# Fitting a nanobody to a mixed charged and nonpolar surface

A site that places exposed hydrophobic side chains beside charged ones poses two chemical problems at once. A binder has to shield the nonpolar groups from water while offering polar partners to the charges it covers along the way. Our target, a DUF3969 family protein from Erysipelotrichia, presents such a site, and our binder is a nanobody (VHH). All structures and binding outcomes here come from computational prediction, and none has been measured.

Target sequence: MVIPKQFEGLQDLEAMLLTSILGTFVALSEDLISFRQAESYWLSDLTADLFEEMNLSEEIVNILHEGIRLKELIEFGNIYYDAIDKLIHDCKSLIANYYTEYQQEEESTFSSLLN

Starting nanobody: QVQLQESGGGLVQAGGSLRLSCAASGRNVIILVIGWFRKAPGKEREFVAAIFIGDSTLYYADSVKGRFAFSRDNAKNTVYLQMNSLKPEDTAVYYCVAKVRYLDDNSATETYLYWGQGTQVTVSS

Predicted starting complex, target first:
């Protein structure tokens, strides 16, 4: 897999991965894919182990673990979809926070150069 | 085999309280989720509440939020459903349900759903 140049740091990689995982949650919530398909994409213990080995943030690893256990709610009615909706919101929040931190780092670097 | 033993049902006046319990037993199992469903005459079985055993994350149906509460006794492998401010609409047979994984399952990823026999809750007006 080729990583685009704009994703050169660990934070850029996390934003890309979160965006892909968000897409998987949306597809689950819309019944476009089965949970087995979501497992083959992102929601597996193998993926969680890989993210931990890559030292990705605790937040993305926690989202992934919450996603993996969604299968245990399938038989329990609408709370399965409520749990997916929560994870969609969590992904969106983390993606937004990533770009806020990126802006702050650029502004700090520019300020430093002026002094 | 997993067996689920419900208890604590009975007759109570509206506004009263009951505490249901569910004791799970089985060899070589990890219990993932325990929940409660209820069945009233002439209605479909409906979800009431569930708990992830590992981290105690809780889910409640909207109709019982704020009135019902889960608790657990780790030493006895038992969960409790405290039912407060009971209404006649809460009258039903309450079923404990558990989703489990067997430690000695060759698949390791297979999970199984087990249902208790049910306990009657009757709320008189």

Numbering is sequential along each chain and follows no antibody scheme. The target offers Arg69, Lys71, Glu72, Leu73 and Ile79 on helices, and Glu75 and Phe76 in a loop. The starting nanobody surrounds target Phe76 with Val33, Phe37, Phe47, Ala50, Val97 and Leu113. Its CDR2 loop reaches target Arg69, while CDR3 meets the glutamates. Each mutant is made from, and compared with, the best design so far, called the incumbent.

## CDR3 at the acidic patch

The first mutant is K99R. Binder Lys99 forms salt bridges with target Glu72 and Glu75, lies against Glu72, and hydrogen-bonds to the backbone of Lys71. Predicted affinity falls. Arginine keeps the Glu75 bridge and still rests on Glu72, but it loses the bridge to that residue, and its backbone hydrogen bond shifts from Lys71 to Glu72. The charge is unchanged, so the longer side chain and broad guanidinium group probably fit less well between the carboxylates.

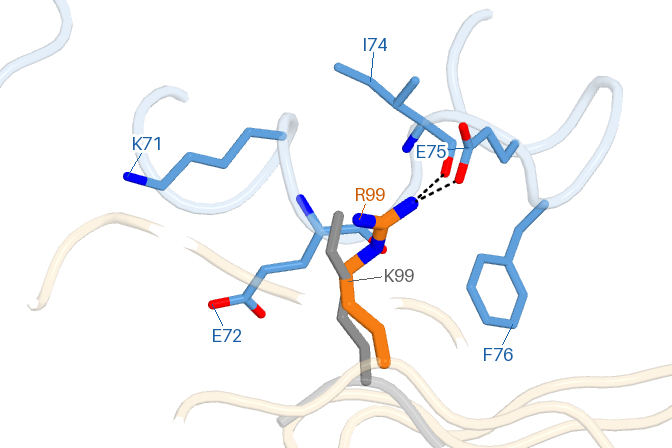
K99R beside target Lys71, Glu72, Glu75 and Phe76, with the old side chain gray, the new one orange and target residues blue. These views use one predicted model apiece and draw its polar contacts as dashes; the text follows the consensus of the predictions, so the two can differ.

K99L replaces the same glutamate-bridging lysine with a branched hydrocarbon. Computed binding goes down sharply. No reliable bound arrangement emerges, so there are no new contacts to inspect. Leucine can neither pair with a carboxylate nor donate a side-chain hydrogen bond, and it would likely leave the target's acids partly covered and uncompensated. Lys99 stays.

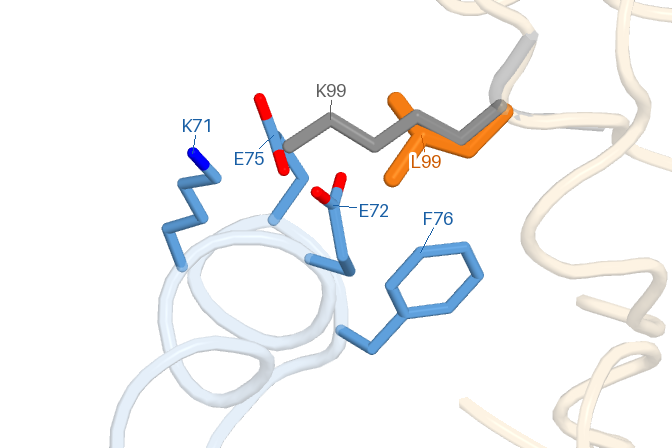
K99L laid onto the incumbent's pose, with target Lys71, Glu72, Glu75 and Phe76.

## The CDR2 aromatic ring and the CDR1 loop

F52S changes a CDR2 phenylalanine that lies across target Arg69, Glu72 and Leu73. This mutant is predicted to bind more weakly. Its placement on the target is uncertain, but a plausible cause is lost nonpolar contact. A phenyl ring can cover both a leucine and the methylene groups of charged side chains, which serine is too small to do.

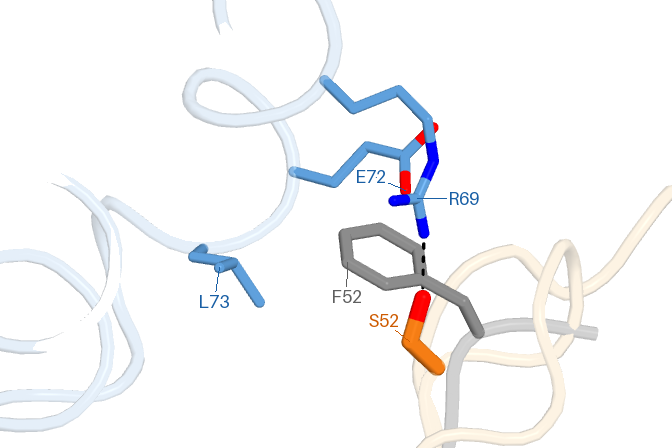
F52S with target Arg69, Glu72 and Leu73.

F52K puts a long, positive side chain where the ring meets that same stretch of helix. The change is expected to reduce affinity greatly, and the complex cannot be modelled with confidence. Lysine has reach but lacks a flat face, and its charge may be repelled by target Arg69. The starting design remains the incumbent.

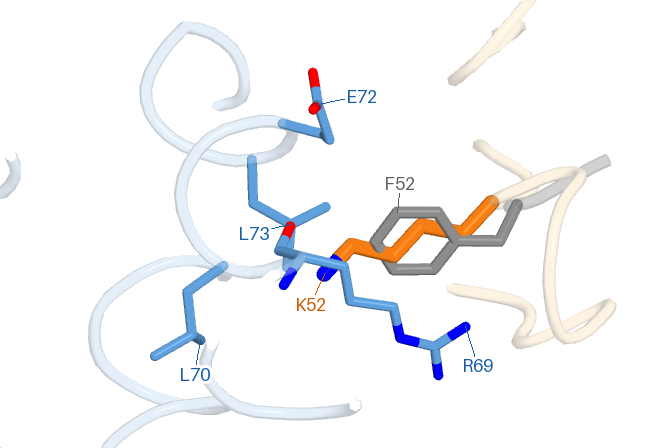
F52K superimposed on the incumbent's pose, near target Arg69, Leu70, Glu72 and Leu73.

V29I adds a carbon to a CDR1 residue that has no consistent contact with the target. Predicted affinity rises, and this mutant becomes the incumbent. Ile29 makes no lasting contact either, but binder Thr111 in CDR3 now rests against target Glu72. The larger side chain may alter how the loops settle, although the contacts do not establish such a link.

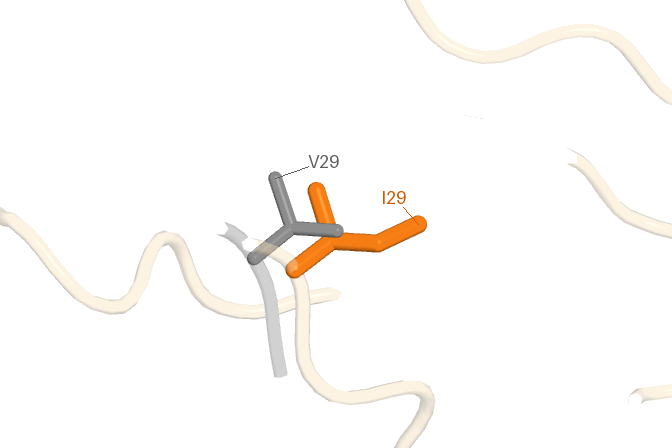
V29I, with no target residue close enough to draw.

On this new background, F52A trims the CDR2 ring, here touching target Arg69 and Leu73, to a methyl group. Computed binding drops steeply, with no dependable pose to examine. Alanine is nonpolar, so being hydrophobic is apparently insufficient. Together with the serine and lysine mutants, this suggests that the ring's size and shape matter.

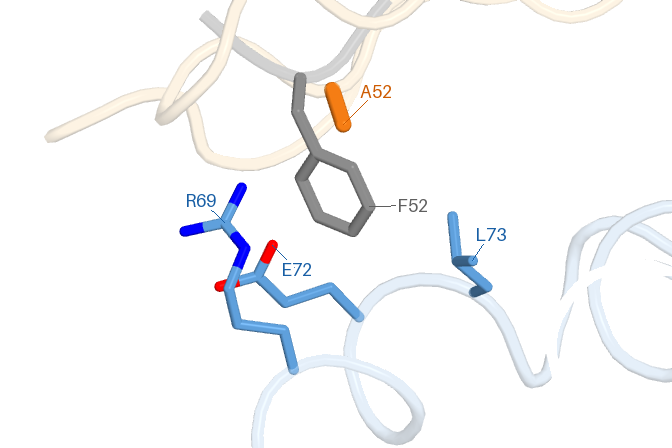
F52A alongside target Arg69, Glu72 and Leu73.

## Around target Glu72 and Phe76

T111I alters the CDR3 threonine that both touches target Glu72 and hydrogen-bonds to it. The mutant is predicted to bind far more weakly, and its position on the target is unresolved. Isoleucine keeps threonine's branching but has an ethyl group in place of the hydroxyl. It probably removes a hydrogen bond while pushing hydrocarbon toward a charge.

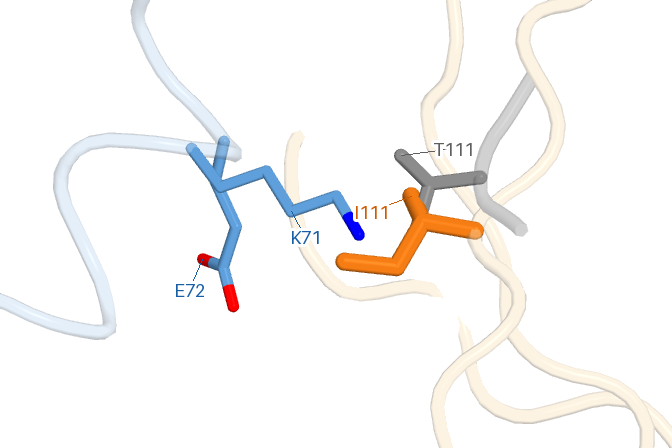
T111I next to target Lys71 and Glu72.

T111S takes the same partner of target Glu72 and removes its methyl group. This change is expected to enhance affinity, and the incumbent now carries V29I/T111S. Ser111 retains the hydrogen bond while giving up the packing contact. The hydroxyl therefore seems to be the useful part, and it may approach the carboxylate more easily without a methyl beside it.

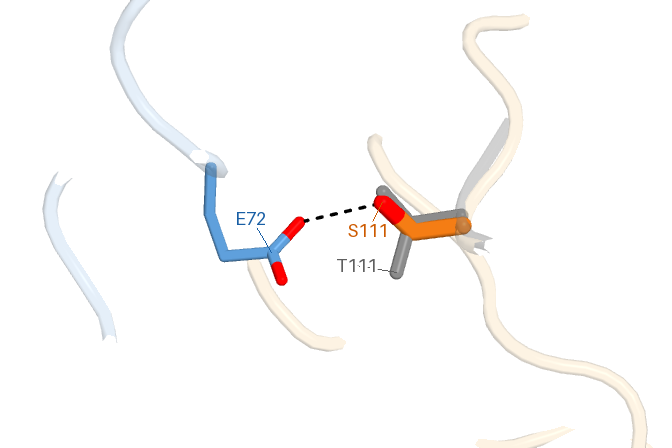
T111S with target Glu72.

L32I/G35K/Y59R changes CDR1 and CDR2 together. In the incumbent, Leu32 leans on target Glu72, Gly35 just grazes target Phe76, and Tyr59 covers target Leu73 and Ile79. Predicted affinity falls a long way, and no trustworthy complex is obtained. Lysine could bring bulk and charge into the space around Phe76, while arginine could be a poor cover for the aliphatic patch. The loss cannot be assigned to any single change.

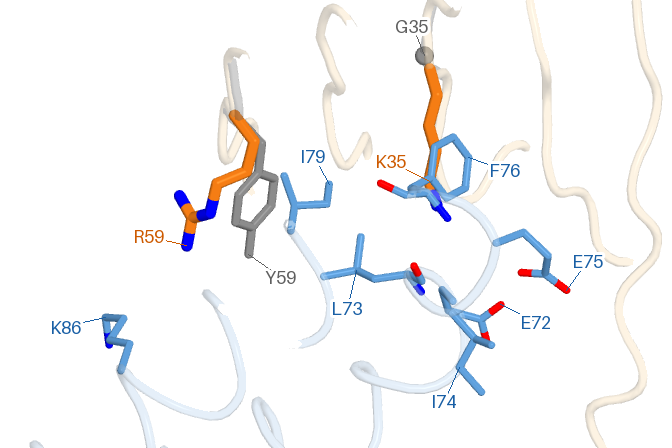
Y59R and G35K laid onto the incumbent's pose, with target residues including Glu72, Leu73, Phe76 and Ile79.

S111F swaps the serine that hydrogen-bonds to target Glu72 for an aromatic residue. It is expected to hurt binding badly. The model gives no convincing placement, but the chemistry resembles the isoleucine case: the donor is gone, and a large nonpolar group would probably crowd the glutamate.

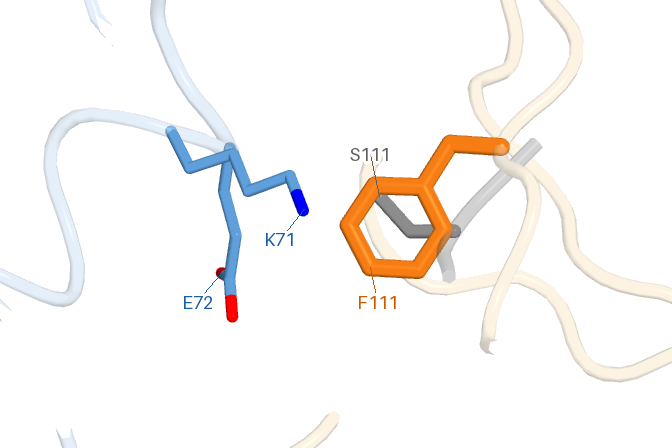
S111F beside target Lys71 and Glu72.

## The loop periphery and the CDR3 edge

I31V shortens a CDR1 side chain that does not regularly touch the target. Computed binding is essentially unchanged, so the incumbent keeps Ile31. Valine also stays clear of the interface, and the missing carbon presumably costs little.

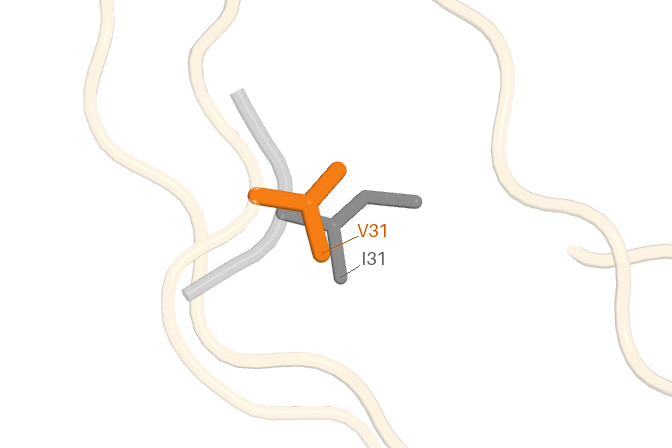
I31V, with no target residue within drawing range.

D105S removes a negative charge from CDR3, at a position with no regular target partner. Predicted affinity holds about level, and the change is not kept. Serine finds no partner either. Although the site contains glutamates, this aspartate is probably too far from them for its charge to matter.

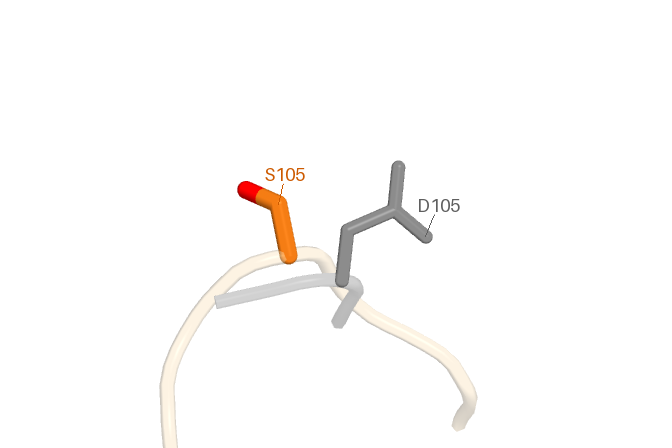
D105S, with no target residue near enough to appear.

S111P replaces the binder's hydroxyl partner for target Glu72 with proline. Computed binding goes down markedly. The hydrogen bond disappears, and proline only brushes the glutamate. Loss of the donor is again a likely cause, though proline may also restrict the CDR3 backbone unfavorably.

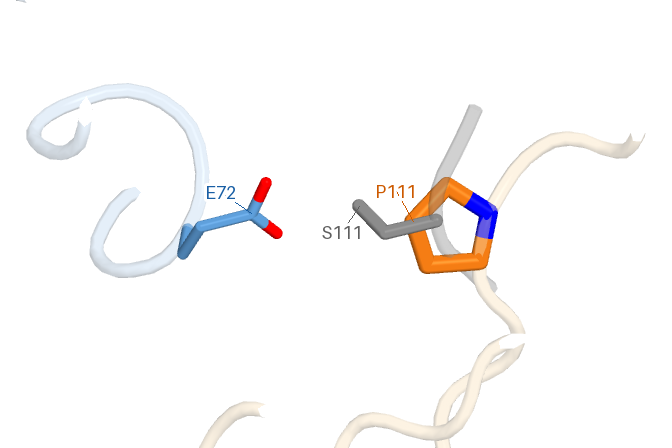
S111P and target Glu72.

S111D puts a small acidic residue in place of that hydrogen-bonding serine. The mutant is predicted to bind much more weakly, with no well-defined bound geometry. Aspartate is polar, but when ionized its side chain cannot donate a hydrogen bond and should repel target Glu72. All the variants at this position are consistent with a preference for a small, neutral donor.

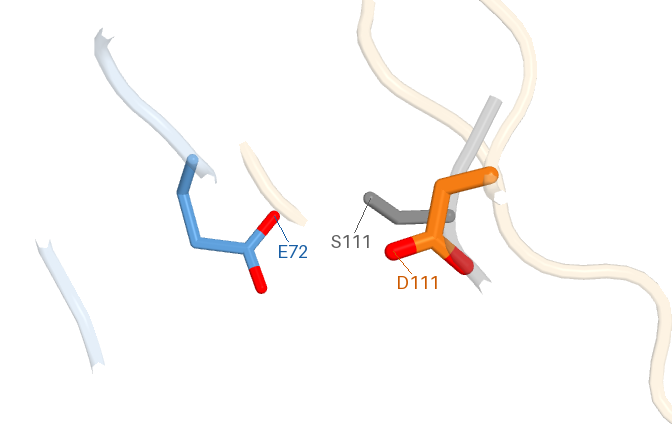
S111D shown with target Glu72.

I34M/L58T/N106A makes a change in each CDR, all at residues lacking persistent target contacts. This mutant is predicted to bind more tightly, and all three changes join V29I/T111S in the incumbent. None of the new residues engages the target consistently, so the contacts do not explain the gain. Internal packing or loop shape may be involved, but we cannot tell which change contributes.

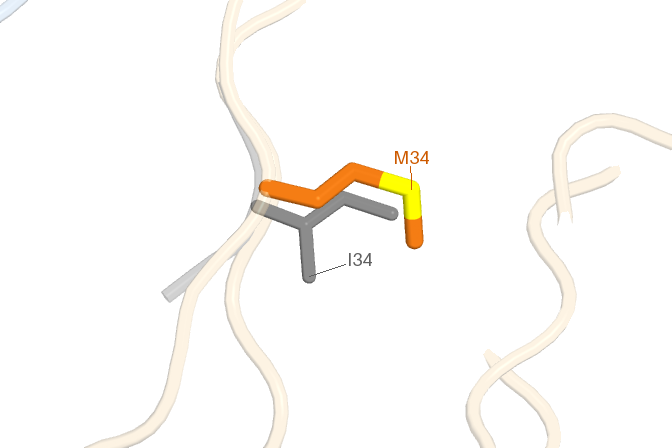
I34M, with no target residue close enough to show.

## CDR2 along the Arg69 helix

G54S adds a side chain to a CDR2 glycine that has no stable contact with the target. Predicted affinity stays about the same, and Gly54 is retained. Ser54 does form a hydrogen bond to target Arg69. That arginine already has binder Asp55 and Thr57 as partners, and a further bond may do no more than repay the cost of displacing water.

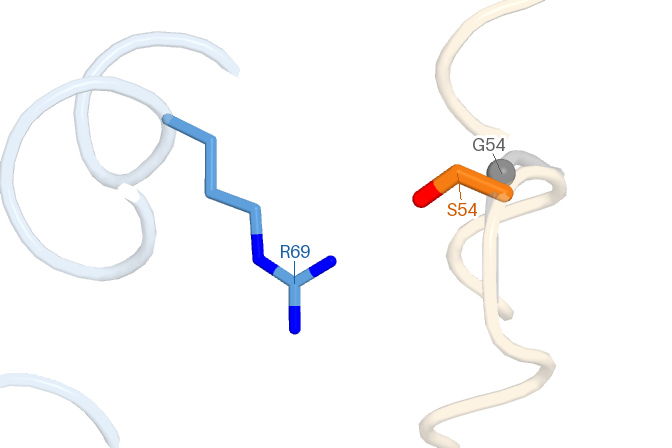
G54S near target Arg69.

F52V/T57S/L113M changes residues that all touch the target. Binder Phe52 spans target Arg69, Glu72 and Leu73, Thr57 hydrogen-bonds to target Arg69, and Leu113 sits against target Glu75 and Phe76. The combination is expected to reduce affinity substantially. Val52 still reaches Arg69 and Leu73 but misses Glu72, Ser57 loses the hydrogen bond, and Met113 keeps only Phe76.

Neighboring contacts shift too. Binder Asp55 now presses against target Arg69, while binder Lys99 gains a hydrogen bond to the backbone of target Glu72 and loses the contact it had with Phe76. These adjustments apparently fail to offset the thinner coverage, though the share of each change is unknown.

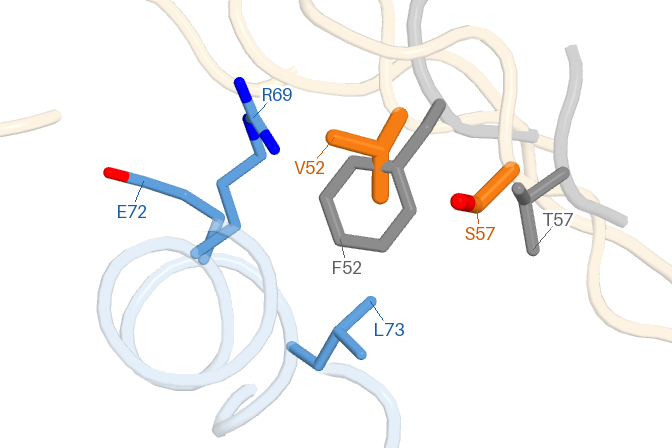
F52V and T57S with target Arg69, Glu72 and Leu73.

F52Y/D55Y/Y59K lies entirely within CDR2. Besides the ring over target Arg69, Glu72 and Leu73, it changes binder Asp55, which forms a salt bridge with Arg69, and binder Tyr59, which now covers target Leu73, Ile79 and Ala83. Computed binding falls heavily, and the mutant cannot be placed reliably. Losing an ion pair and setting a charge over a nonpolar patch are both plausible causes. Whether tyrosine alone would be tolerated at position 52 remains open.

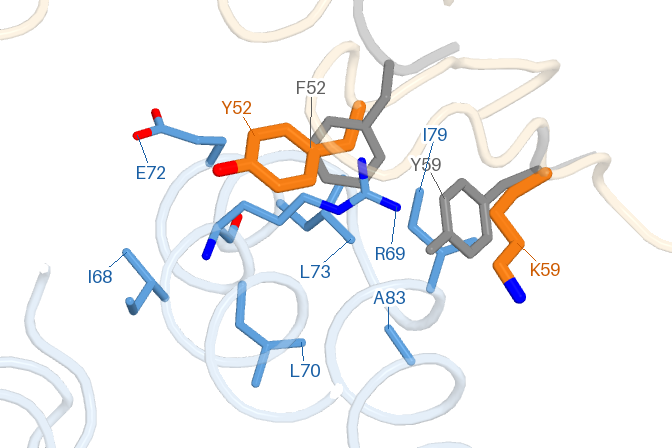
F52Y and Y59K overlaid on the incumbent's pose, with target residues including Arg69, Glu72, Leu73, Ile79 and Ala83.

## The whole interface

The best design overall is V29I/I34M/L58T/N106A/T111S. It is predicted to bind far more tightly than the starting nanobody, and its interface is modelled with moderate confidence.

Final sequence: QVQLQESGGGLVQAGGSLRLSCAASGRNIIILVMGWFRKAPGKEREFVAAIFIGDSTTYYADSVKGRFAFSRDNAKNTVYLQMNSLKPEDTAVYYCVAKVRYLDDASATESYLYWGQGTQVTVSS

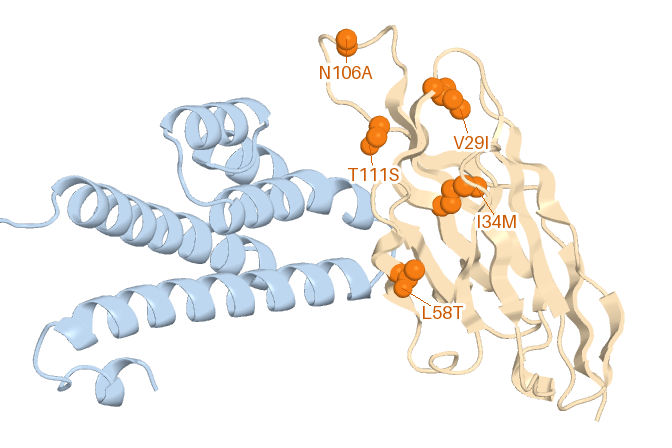
The final complex, with the target pale blue, the binder pale orange and side chains that differ from the start as orange spheres.

The predictions favor a nonpolar center with closely matched polar partners around it. Binder Val33, Phe37, Phe47, Ala50, Val97 and Leu113 enclose target Phe76, although none is tested alone. Position 52 does best with a broad aromatic ring over target Arg69, Glu72 and Leu73. Binder Tyr59 extends that cover to target Ile79 and Ala83, while binder Asp55 and Thr57 pair with Arg69. The case for keeping these last three rests on contacts and combined changes.

At the acidic patch, the predictions favor lysine at binder position 99, bridging target Glu72 and Glu75, and a small hydroxyl donor at 111, with serine ahead of threonine. The final model also shows binder Leu32 against target Glu72 and an untested salt bridge from binder Glu110 to target Arg36. Changes outside the contact surface can raise predicted affinity and are worth exploring. The substitutions to avoid, by these predictions, are arginine or leucine at 99, small or positive residues at 52, and bulky hydrophobic residues, proline or a negative charge at 111.